Target, an IrrE N-terminal-like domain-containing protein: MSEVNHHLLKIVNDMDLDLIFVNMDRSGIYYASEKTIFLSNRLLEKNSDFEISHELGHCIKKHEELSDYYNATDYGRQKLEFEANRIAIEILLYIWSNEYDFEKEQLNAVKFMEYYNIPWTLEGYVRESMSNYA

Starting binder, a 76-residue minibinder: RRARILAYTDEVARVVRELMPDLSPDELDAYIVAVLIKAYAPLRNTSKNLTEEQIRAFVDDLRDRFPDIIKLQIFS

Structure prediction before any mutation:
Amino acid sequence: MSEVNHHLLKIVNDMDLDLIFVNMDRSGIYYASEKTIFLSNRLLEKNSDFEISHELGHCIKKHEELSDYYNATDYGRQKLEFEANRIAIEILLYIWSNEYDFEKEQLNAVKFMEYYNIPWTLEGYVRESMSNYA
Amino acid sequence: RRARILAYTDEVARVVRELMPDLSPDELDAYIVAVLIKAYAPLRNTSKNLTEEQIRAFVDDLRDRFPDIIKLQIFS
């Protein structure tokens, strides 16, 4: 069983969130009114840091205040999902830079994305984020 | 404690899927987490396994409230 990164657990705890693994089809759920992040049991044998960071993105950006927008159209939902993905990448870059690479010129997008299992559809944003991470 | 919590979530998911087979996967997942929150209300301090009969009774009670469950503030 993979352990959750201690920096992520600190953020989860500081935000007074619970983190629970469950048998469900979705990879993750942020349940705002109950201050709980649920993760699929499928992630117990994998690095789940991206999925946790994604749900943290919903919480950090207070997407519960935009619930009507999130639920009204596919466009609105996709926009907030991309925002959560952007925050997740920023969190993981922070963790990565503190643990594995203290020189920003040495950041490797492919290695970063493979380590965290980040969907390749986000490669453009990852590379943009890395170039601005100074 | 983790193993005990995982057993609870597996049992809840199995019962929900059995009792509500016509819901979409997204609806089933929302229902599963809603049941877990209510049935194990301090999930942070889960102390006892519910029996299958207790889980079924709770799922039956929530079935009549399903439209309200859809209004939950959940995000994927």
């Amino acid at each position: 069983m993979s352990e959750v990164n201690h920096h992520l657990l600190k953020i989860v705890n500081d935000m007074d969130l619970d983190l629970i693994f469950v048998n469900m089809d979705r990879s993750g759920i942020y349940y705002a009114s109950e201050k709980t992040i649920f993760l699929s049991n499928r992630l117990l044998e994998k690095n789940s840091d991206f999925e946790i960071s994604h749900e943290l993105g919903h919480c950090i950006k207070k997407h519960e205040e935009l619930s009507d927008y999130y639920n009204a159209t596919d466009y609105g939902r996709q926009k907030l999902e991309f925002e959560a993905n952007r925050i997740a990448i920023e969190i993981l870059l922070y963790i990565w830079s503190n643990e594995y690479d203290f020189e920003k010129e040495q950041l490797n997008a492919v290695k970063f994305m493979e380590y965290y299992n980040i969907p390749w559809t986000l490669e453009g944003y990852v590379r943009e984020s890395m170039s601005n991470y100074a | 404690r983790r193993a005990r919590i995982l057993a609870y979530t597996d049992e809840v998911a199995r019962v929900v899927r059995e009792l509500m087979p016509d819901l979409s996967p997204d609806e089933l997942d929302a229902y599963i987490v809603a049941v877990l929150i209510k049935a194990y209300a301090p999930l942070r301090n889960t102390s006892k396994n519910l029996t299958e009969e207790q889980i079924r009774a709770f799922v039956d009670d929530l079935r009549d409230r399903f439209p309200d469950i859809i209004k939950l503030q959940i995000f994927s």

The site combined target strands carrying Val22, Ile29, Tyr31 and Phe38, a loop containing Arg26, and helices bearing His58 and Tyr70. The binder's first two helices lay against the strands and loop, while its C-terminal tail ran beside target Tyr30. All structures and binding outcomes here are predictions, with no affinity measurements behind them. Substitutions always refer to the binder, and the starting design served as the first lead.

The first variant, p.Ser76Asp, changed the terminal serine, which hydrogen-bonded to target Arg26 and, through its backbone, to His54 and Tyr70. It was predicted to weaken binding greatly. No reliable pose emerged, though extra negative charge may have been awkward near target Glu55 and Glu81.

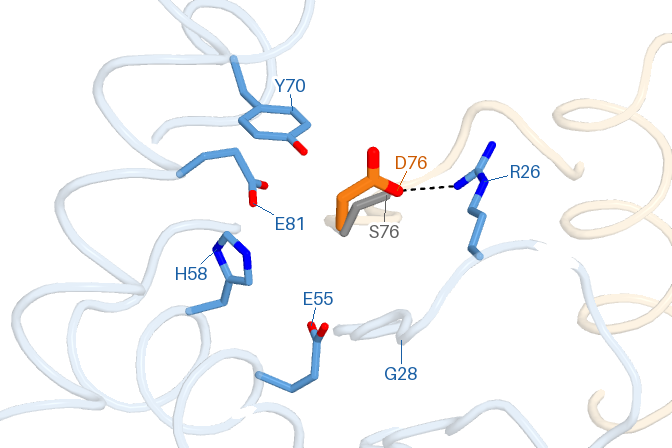
Binder p.Ser76Asp near target Arg26, Glu55 and Glu81, with the old side chain gray, the new one orange and target residues blue. Only one of the repeated predictions is pictured each time, with dashes for its possible hydrogen bonds; a bond that most other predictions lack is treated as absent in the text.

In p.Asp26Gln/p.Ile74Asn, the helix 2 aspartate had formed a salt bridge with target Arg26, and the tail isoleucine had rested on target Ile29 and Tyr31. The calculation disfavored the pair. Gln26 made no lasting contact, while Asn74 kept the isoleucine's neighbors and hydrogen-bonded to target Arg26. Either the lost charge pair or the more polar tail could have been responsible.

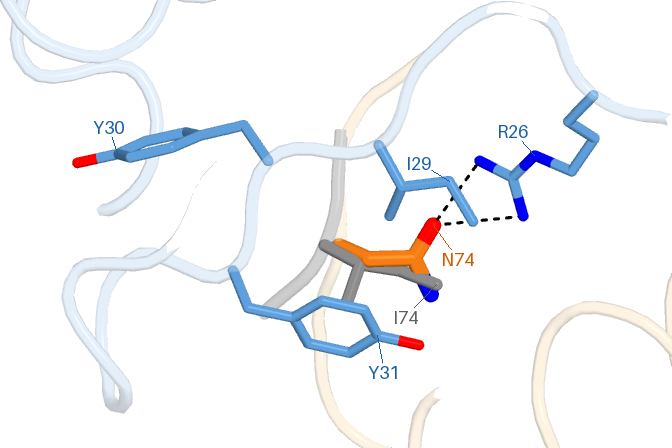
Binder p.Ile74Asn beside target Arg26, Ile29 and Tyr31.

Next, p.Leu6Gln/p.Leu62Ala replaced leucines in helices 1 and 3, neither in steady contact with the target. This variant was predicted to bind more tightly and became the current lead. Gln6 lay against target Phe21 and hydrogen-bonded to its backbone, binder Arg17 bonded to the target's Asn23 backbone, and Ala62 stayed clear. An amide suits exposed strand backbone, making Gln6 a plausible contributor, but neither substitution was tested alone.

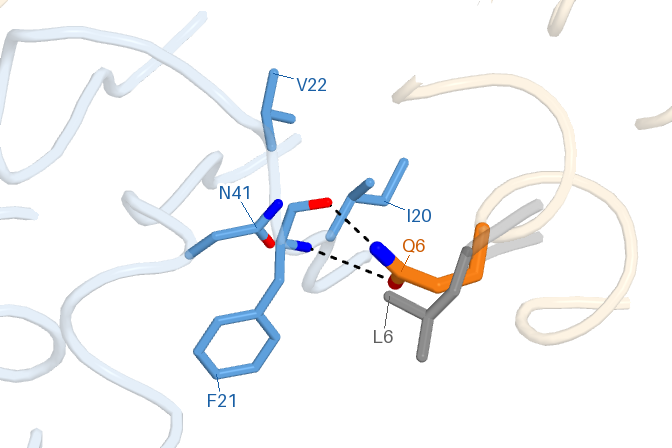
Binder p.Leu6Gln near target Phe21 and Val22, with the old binder laid onto the new pose.

Asp10 of helix 1, by then only grazing target Asn23 and Asn41, was changed in p.Asp10Ile. The substitution was expected to hurt. Ile10 merely brushed target Asn23, and the new hydrogen bonds from binder Gln6 and Arg17 disappeared, suggesting that a branched hydrophobic group unsettled this polar edge.

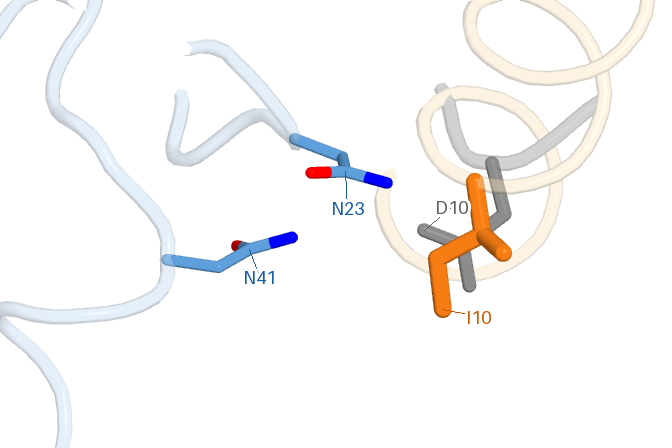
Binder p.Asp10Ile beside target Asn23 and Asn41.

With p.Val33Tyr, a helix 2 valine nestled against target Ile29, Tyr31 and Phe38 became aromatic. Binding was predicted to be much weaker. The complex could not be modelled confidently; the ring was probably too large for that space.

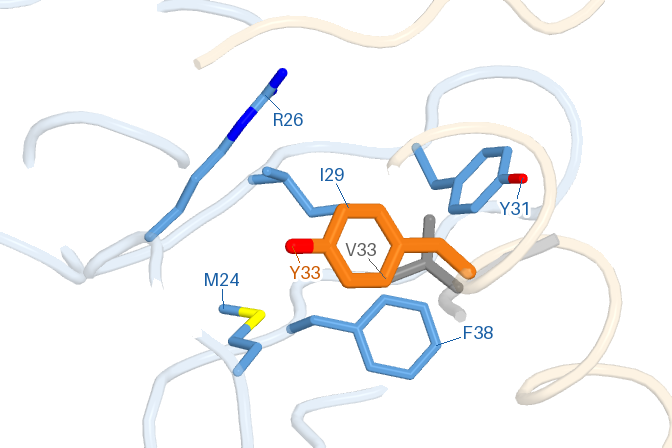
Binder p.Val33Tyr among target Ile29, Tyr31 and Phe38.

The variant p.Gln73Tyr/p.Phe75Lys altered two residues at the binder's C-terminal end. Gln73 had hydrogen-bonded to the backbones of target Ala32 and Glu64. Phe75 had paired its backbone with target Tyr30 and set its ring among Tyr30, His58, His63, Glu64, Ser67 and Tyr70. The calculation strongly disfavored this variant, which had no dependable pose. Putting a charge in a largely aromatic pocket may have been costly, though Tyr73 could have shared the blame.

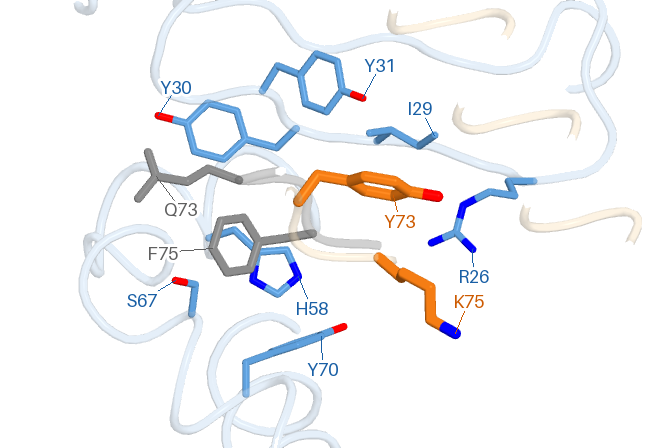
Binder p.Gln73Tyr/p.Phe75Lys near target Tyr30, Tyr31, His58 and Tyr70.

In p.Arg2Leu/p.Phe75Met, the same phenylalanine was replaced along with a helix 1 arginine that lightly touched target Asp18 and Leu19. Together they were predicted to be harmful. Leu2 reached target Ile20, and Met75 kept the backbone bond, but side-chain packing on target Tyr30 and the hydrogen bonds of binder Gln73 were lost. A flexible chain may have filled the pocket less well than a flat ring.

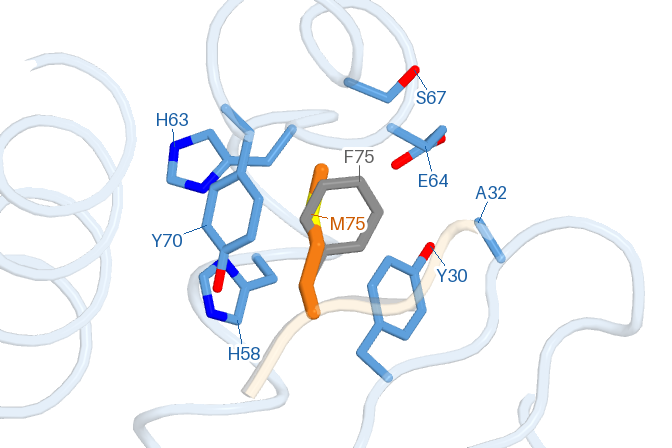
Binder p.Phe75Met among target Tyr30, His58, His63 and Tyr70.

The substitution p.Asp68Glu lengthened a helix 4 side chain that had no persistent target contact. It was predicted to strengthen binding and joined the current lead. Glu68 also stayed off the target, but binder Tyr40 gained a hydrogen bond to target Thr36. Binder Gln73 settled on target Tyr31 and exchanged its bond to the Glu64 backbone for one to the Ser33 backbone. Glutamate suits helices better than aspartate, so the effect may have come indirectly through helix 4.

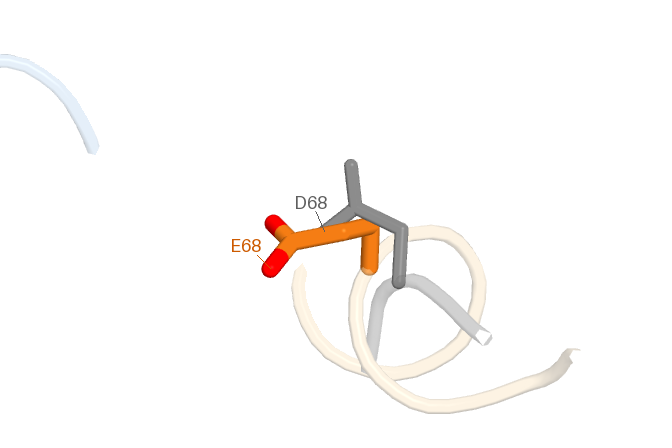
Binder p.Asp68Glu, with no target residue close enough to draw.

Then p.Arg1Met/p.Ser76Asp changed both termini: Arg1 had skimmed target Asp18, and Ser76 still bonded to target Arg26, His54 and Tyr70. The pair was predicted to weaken binding. Met1 made no steady contact. Asp76 this time formed a salt bridge with target Arg26, but binder Gln73 lost its hold on target Tyr31 and Ser33. An attractive new charge pair did not guarantee a better interface overall.

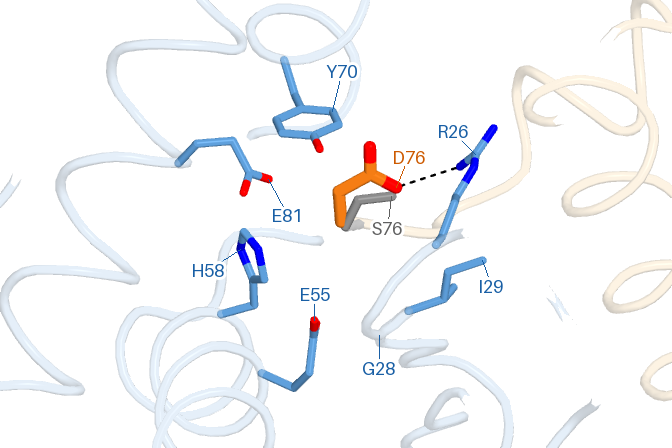
Binder p.Ser76Asp near target Arg26, Tyr70 and Glu81.

Both side chains grew in p.Asp26Glu/p.Phe75Trp, which replaced the salt-bridge partner of target Arg26 and the ring beside target Tyr30. Much weaker binding was predicted. Glu26 hardly reached the arginine, and although Trp75 stayed in the pocket, binder Gln73 lost its bonds to the target's Ala32 and Ser33 backbones. Size may have mattered at either position, even with charge and aromaticity preserved.

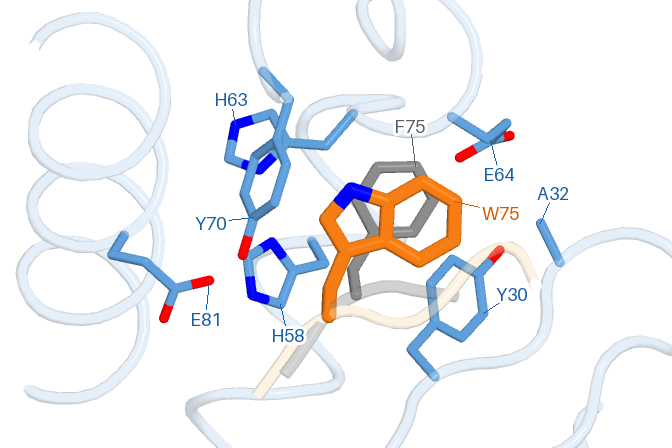
Binder p.Phe75Trp among target Tyr30, His58, His63 and Tyr70.

In p.Arg1Met/p.Gln73Pro, the arginine near target Asp18 was exchanged together with the glutamine that leaned on target Tyr31 and hydrogen-bonded to Ala32 and Ser33. The calculation disfavored the combination. Met1 only grazed target Asp18, and Pro73 retained just the Tyr31 packing, consistent with proline having neither a backbone NH nor a polar side chain.

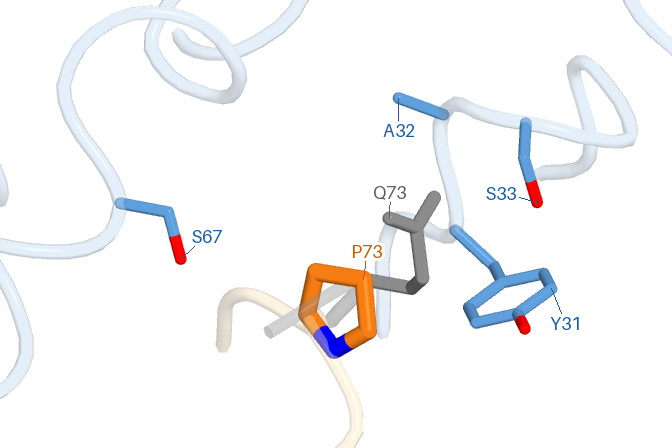
Binder p.Gln73Pro beside target Tyr31, Ala32 and Ser33.

On its own, p.Arg1Met removed only the arginine that brushed target Asp18. It was expected to hurt. Met1 had no stable partner, and the bonds from binder Tyr40 to target Thr36 and binder Gln73 to target Ser33 vanished. Local contacts did not explain these distant losses.

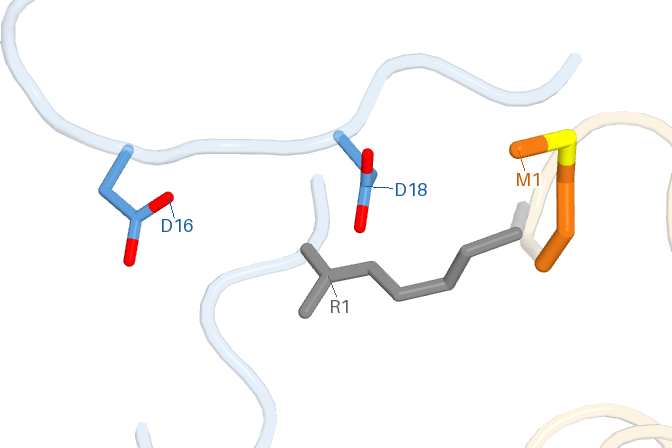
Binder p.Arg1Met near target Asp16 and Asp18.

An aromatic ring replaced that same lightly engaged arginine in p.Arg1Phe. This variant was predicted to bind more weakly. Phe1 scarcely touched target Asp18, although binder Arg44 gained a salt bridge to target Glu34. As with methionine, the cost may have been lost long-range attraction to target Asp16 and Asp18.

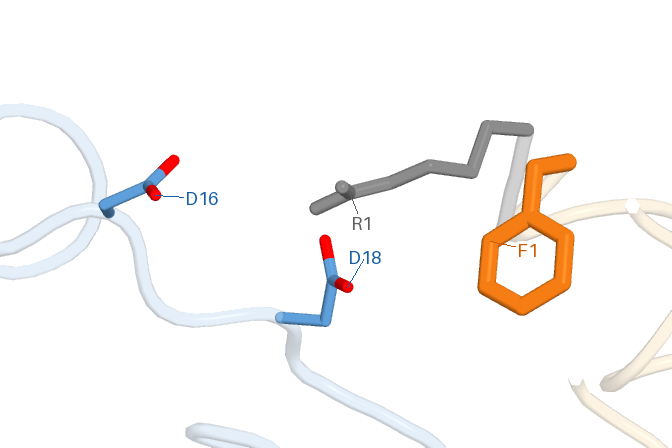
Binder p.Arg1Phe near target Asp16 and Asp18.

The pair p.Arg1Asn/p.Gln6Trp removed both that arginine and the glutamine bonded to the target's Phe21 backbone. It was predicted to be very harmful. Neither replacement held a contact. Binder Ile5 left target Ile20 and binder Thr9 lost its own bond to Phe21, while binder Ala13 and Arg17 made new contacts with target Asn23. The bulky tryptophan may have shifted helix 1, compounding the loss of charge.

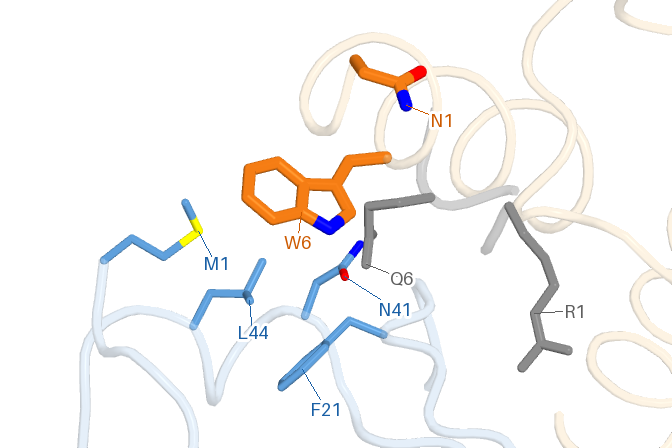
Binder p.Arg1Asn/p.Gln6Trp with target Phe21, Asn41 and Leu44, the old binder laid onto the new pose.

The substitution p.Gln73Pro was also made alone, again replacing the partner of target Tyr31, Ala32 and Ser33. It was predicted to weaken binding greatly. Pro73 made only glancing contacts, and binder Tyr40 released target Thr36. Missing hydrogen bonds could explain both proline variants, but not why this one fared worse.

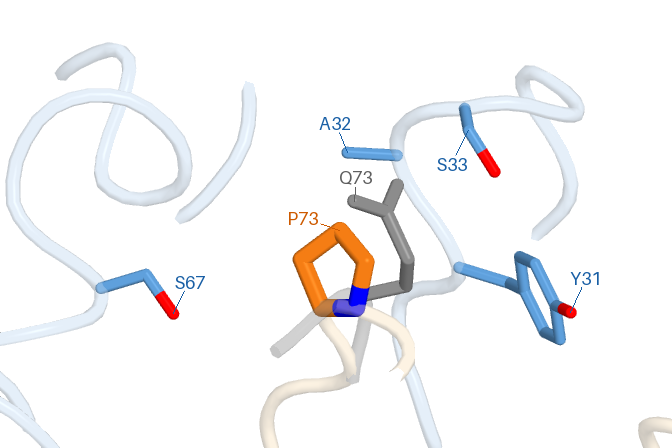
Binder p.Gln73Pro beside target Tyr31, Ala32 and Ser33.

In the current lead, Arg2 lay against target Asp18 and formed a salt bridge with it; p.Arg2Tyr made this position neutral. The calculation strongly disfavored it. Tyr2 only skimmed target Asp18 and Ile20, and binder Thr9 and Tyr40 lost their hydrogen bonds. The charge pair probably helped hold helix 1 in place.

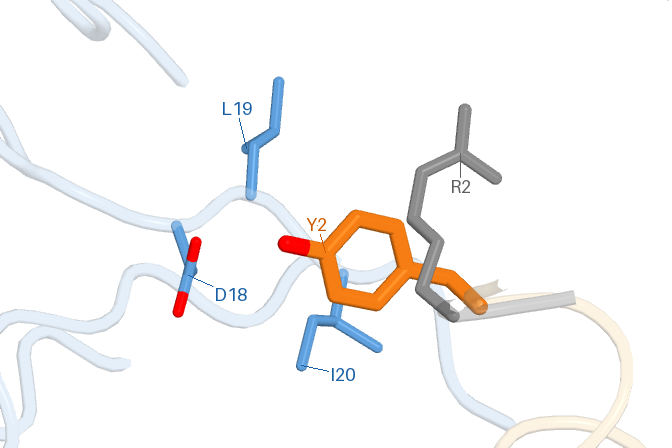
Binder p.Arg2Tyr near target Asp18 and Ile20, with the old binder laid onto the new pose.

The variant p.Arg2Ser/p.Phe75Ile replaced that salt-bridging arginine and the ring in the target's Tyr30 pocket. It was predicted to bind more weakly. Ser2 touched target Asp18 without pairing charges, and Ile75 kept the backbone bond but no longer packed against target Tyr30 or Ser67. Either loss could have contributed.

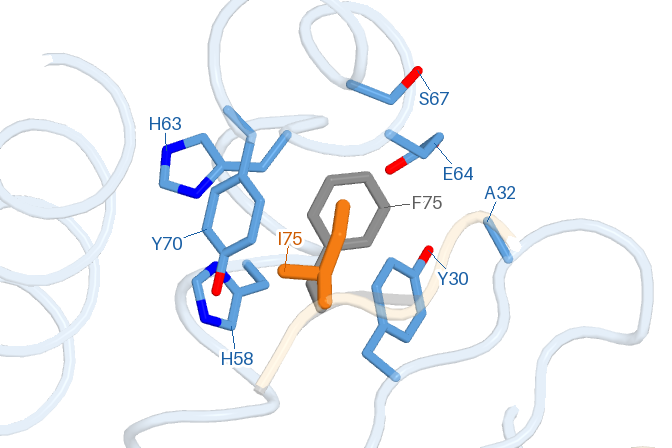
Binder p.Phe75Ile among target Tyr30, His58, Ser67 and Tyr70.

The best design carried p.Leu6Gln/p.Leu62Ala/p.Asp68Glu and was predicted to bind far more tightly than the start, with a confidently modelled interface.

Final binder: RRARIQAYTDEVARVVRELMPDLSPDELDAYIVAVLIKAYAPLRNTSKNLTEEQIRAFVDDARDRFPEIIKLQIFS

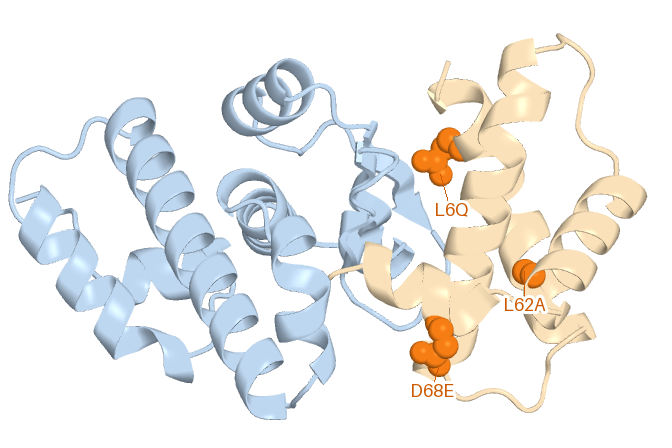
The final complex, with the target pale blue, the binder pale orange and side chains that differ from the start as orange spheres.

For this target, the predictions favor a binder with Phe75 in the pocket around target Tyr30, flanked by nonpolar Ile74, small polar Ser76 and a Gln73 that can bond to target Ala32 and Ser33. On helix 2, they favor compact Val33 beside Leu36 and Ile37 over the target's hydrophobic strand face, with Asp26 facing target Arg26. On helix 1, they favor positive charge at positions 1 and 2 near target Asp18, and polar Gln6 and Thr9 along the target's Phe21 backbone. Away from the interface, Glu68 was preferred to aspartate.

The calculations argue against bulky rings at binder positions 6 and 33, isoleucine at 10, proline at 73, aspartate at 76 and replacing Phe75. The preferences at 6, 26, 62, 74 and 75 are less certain, because those positions were changed only in pairs.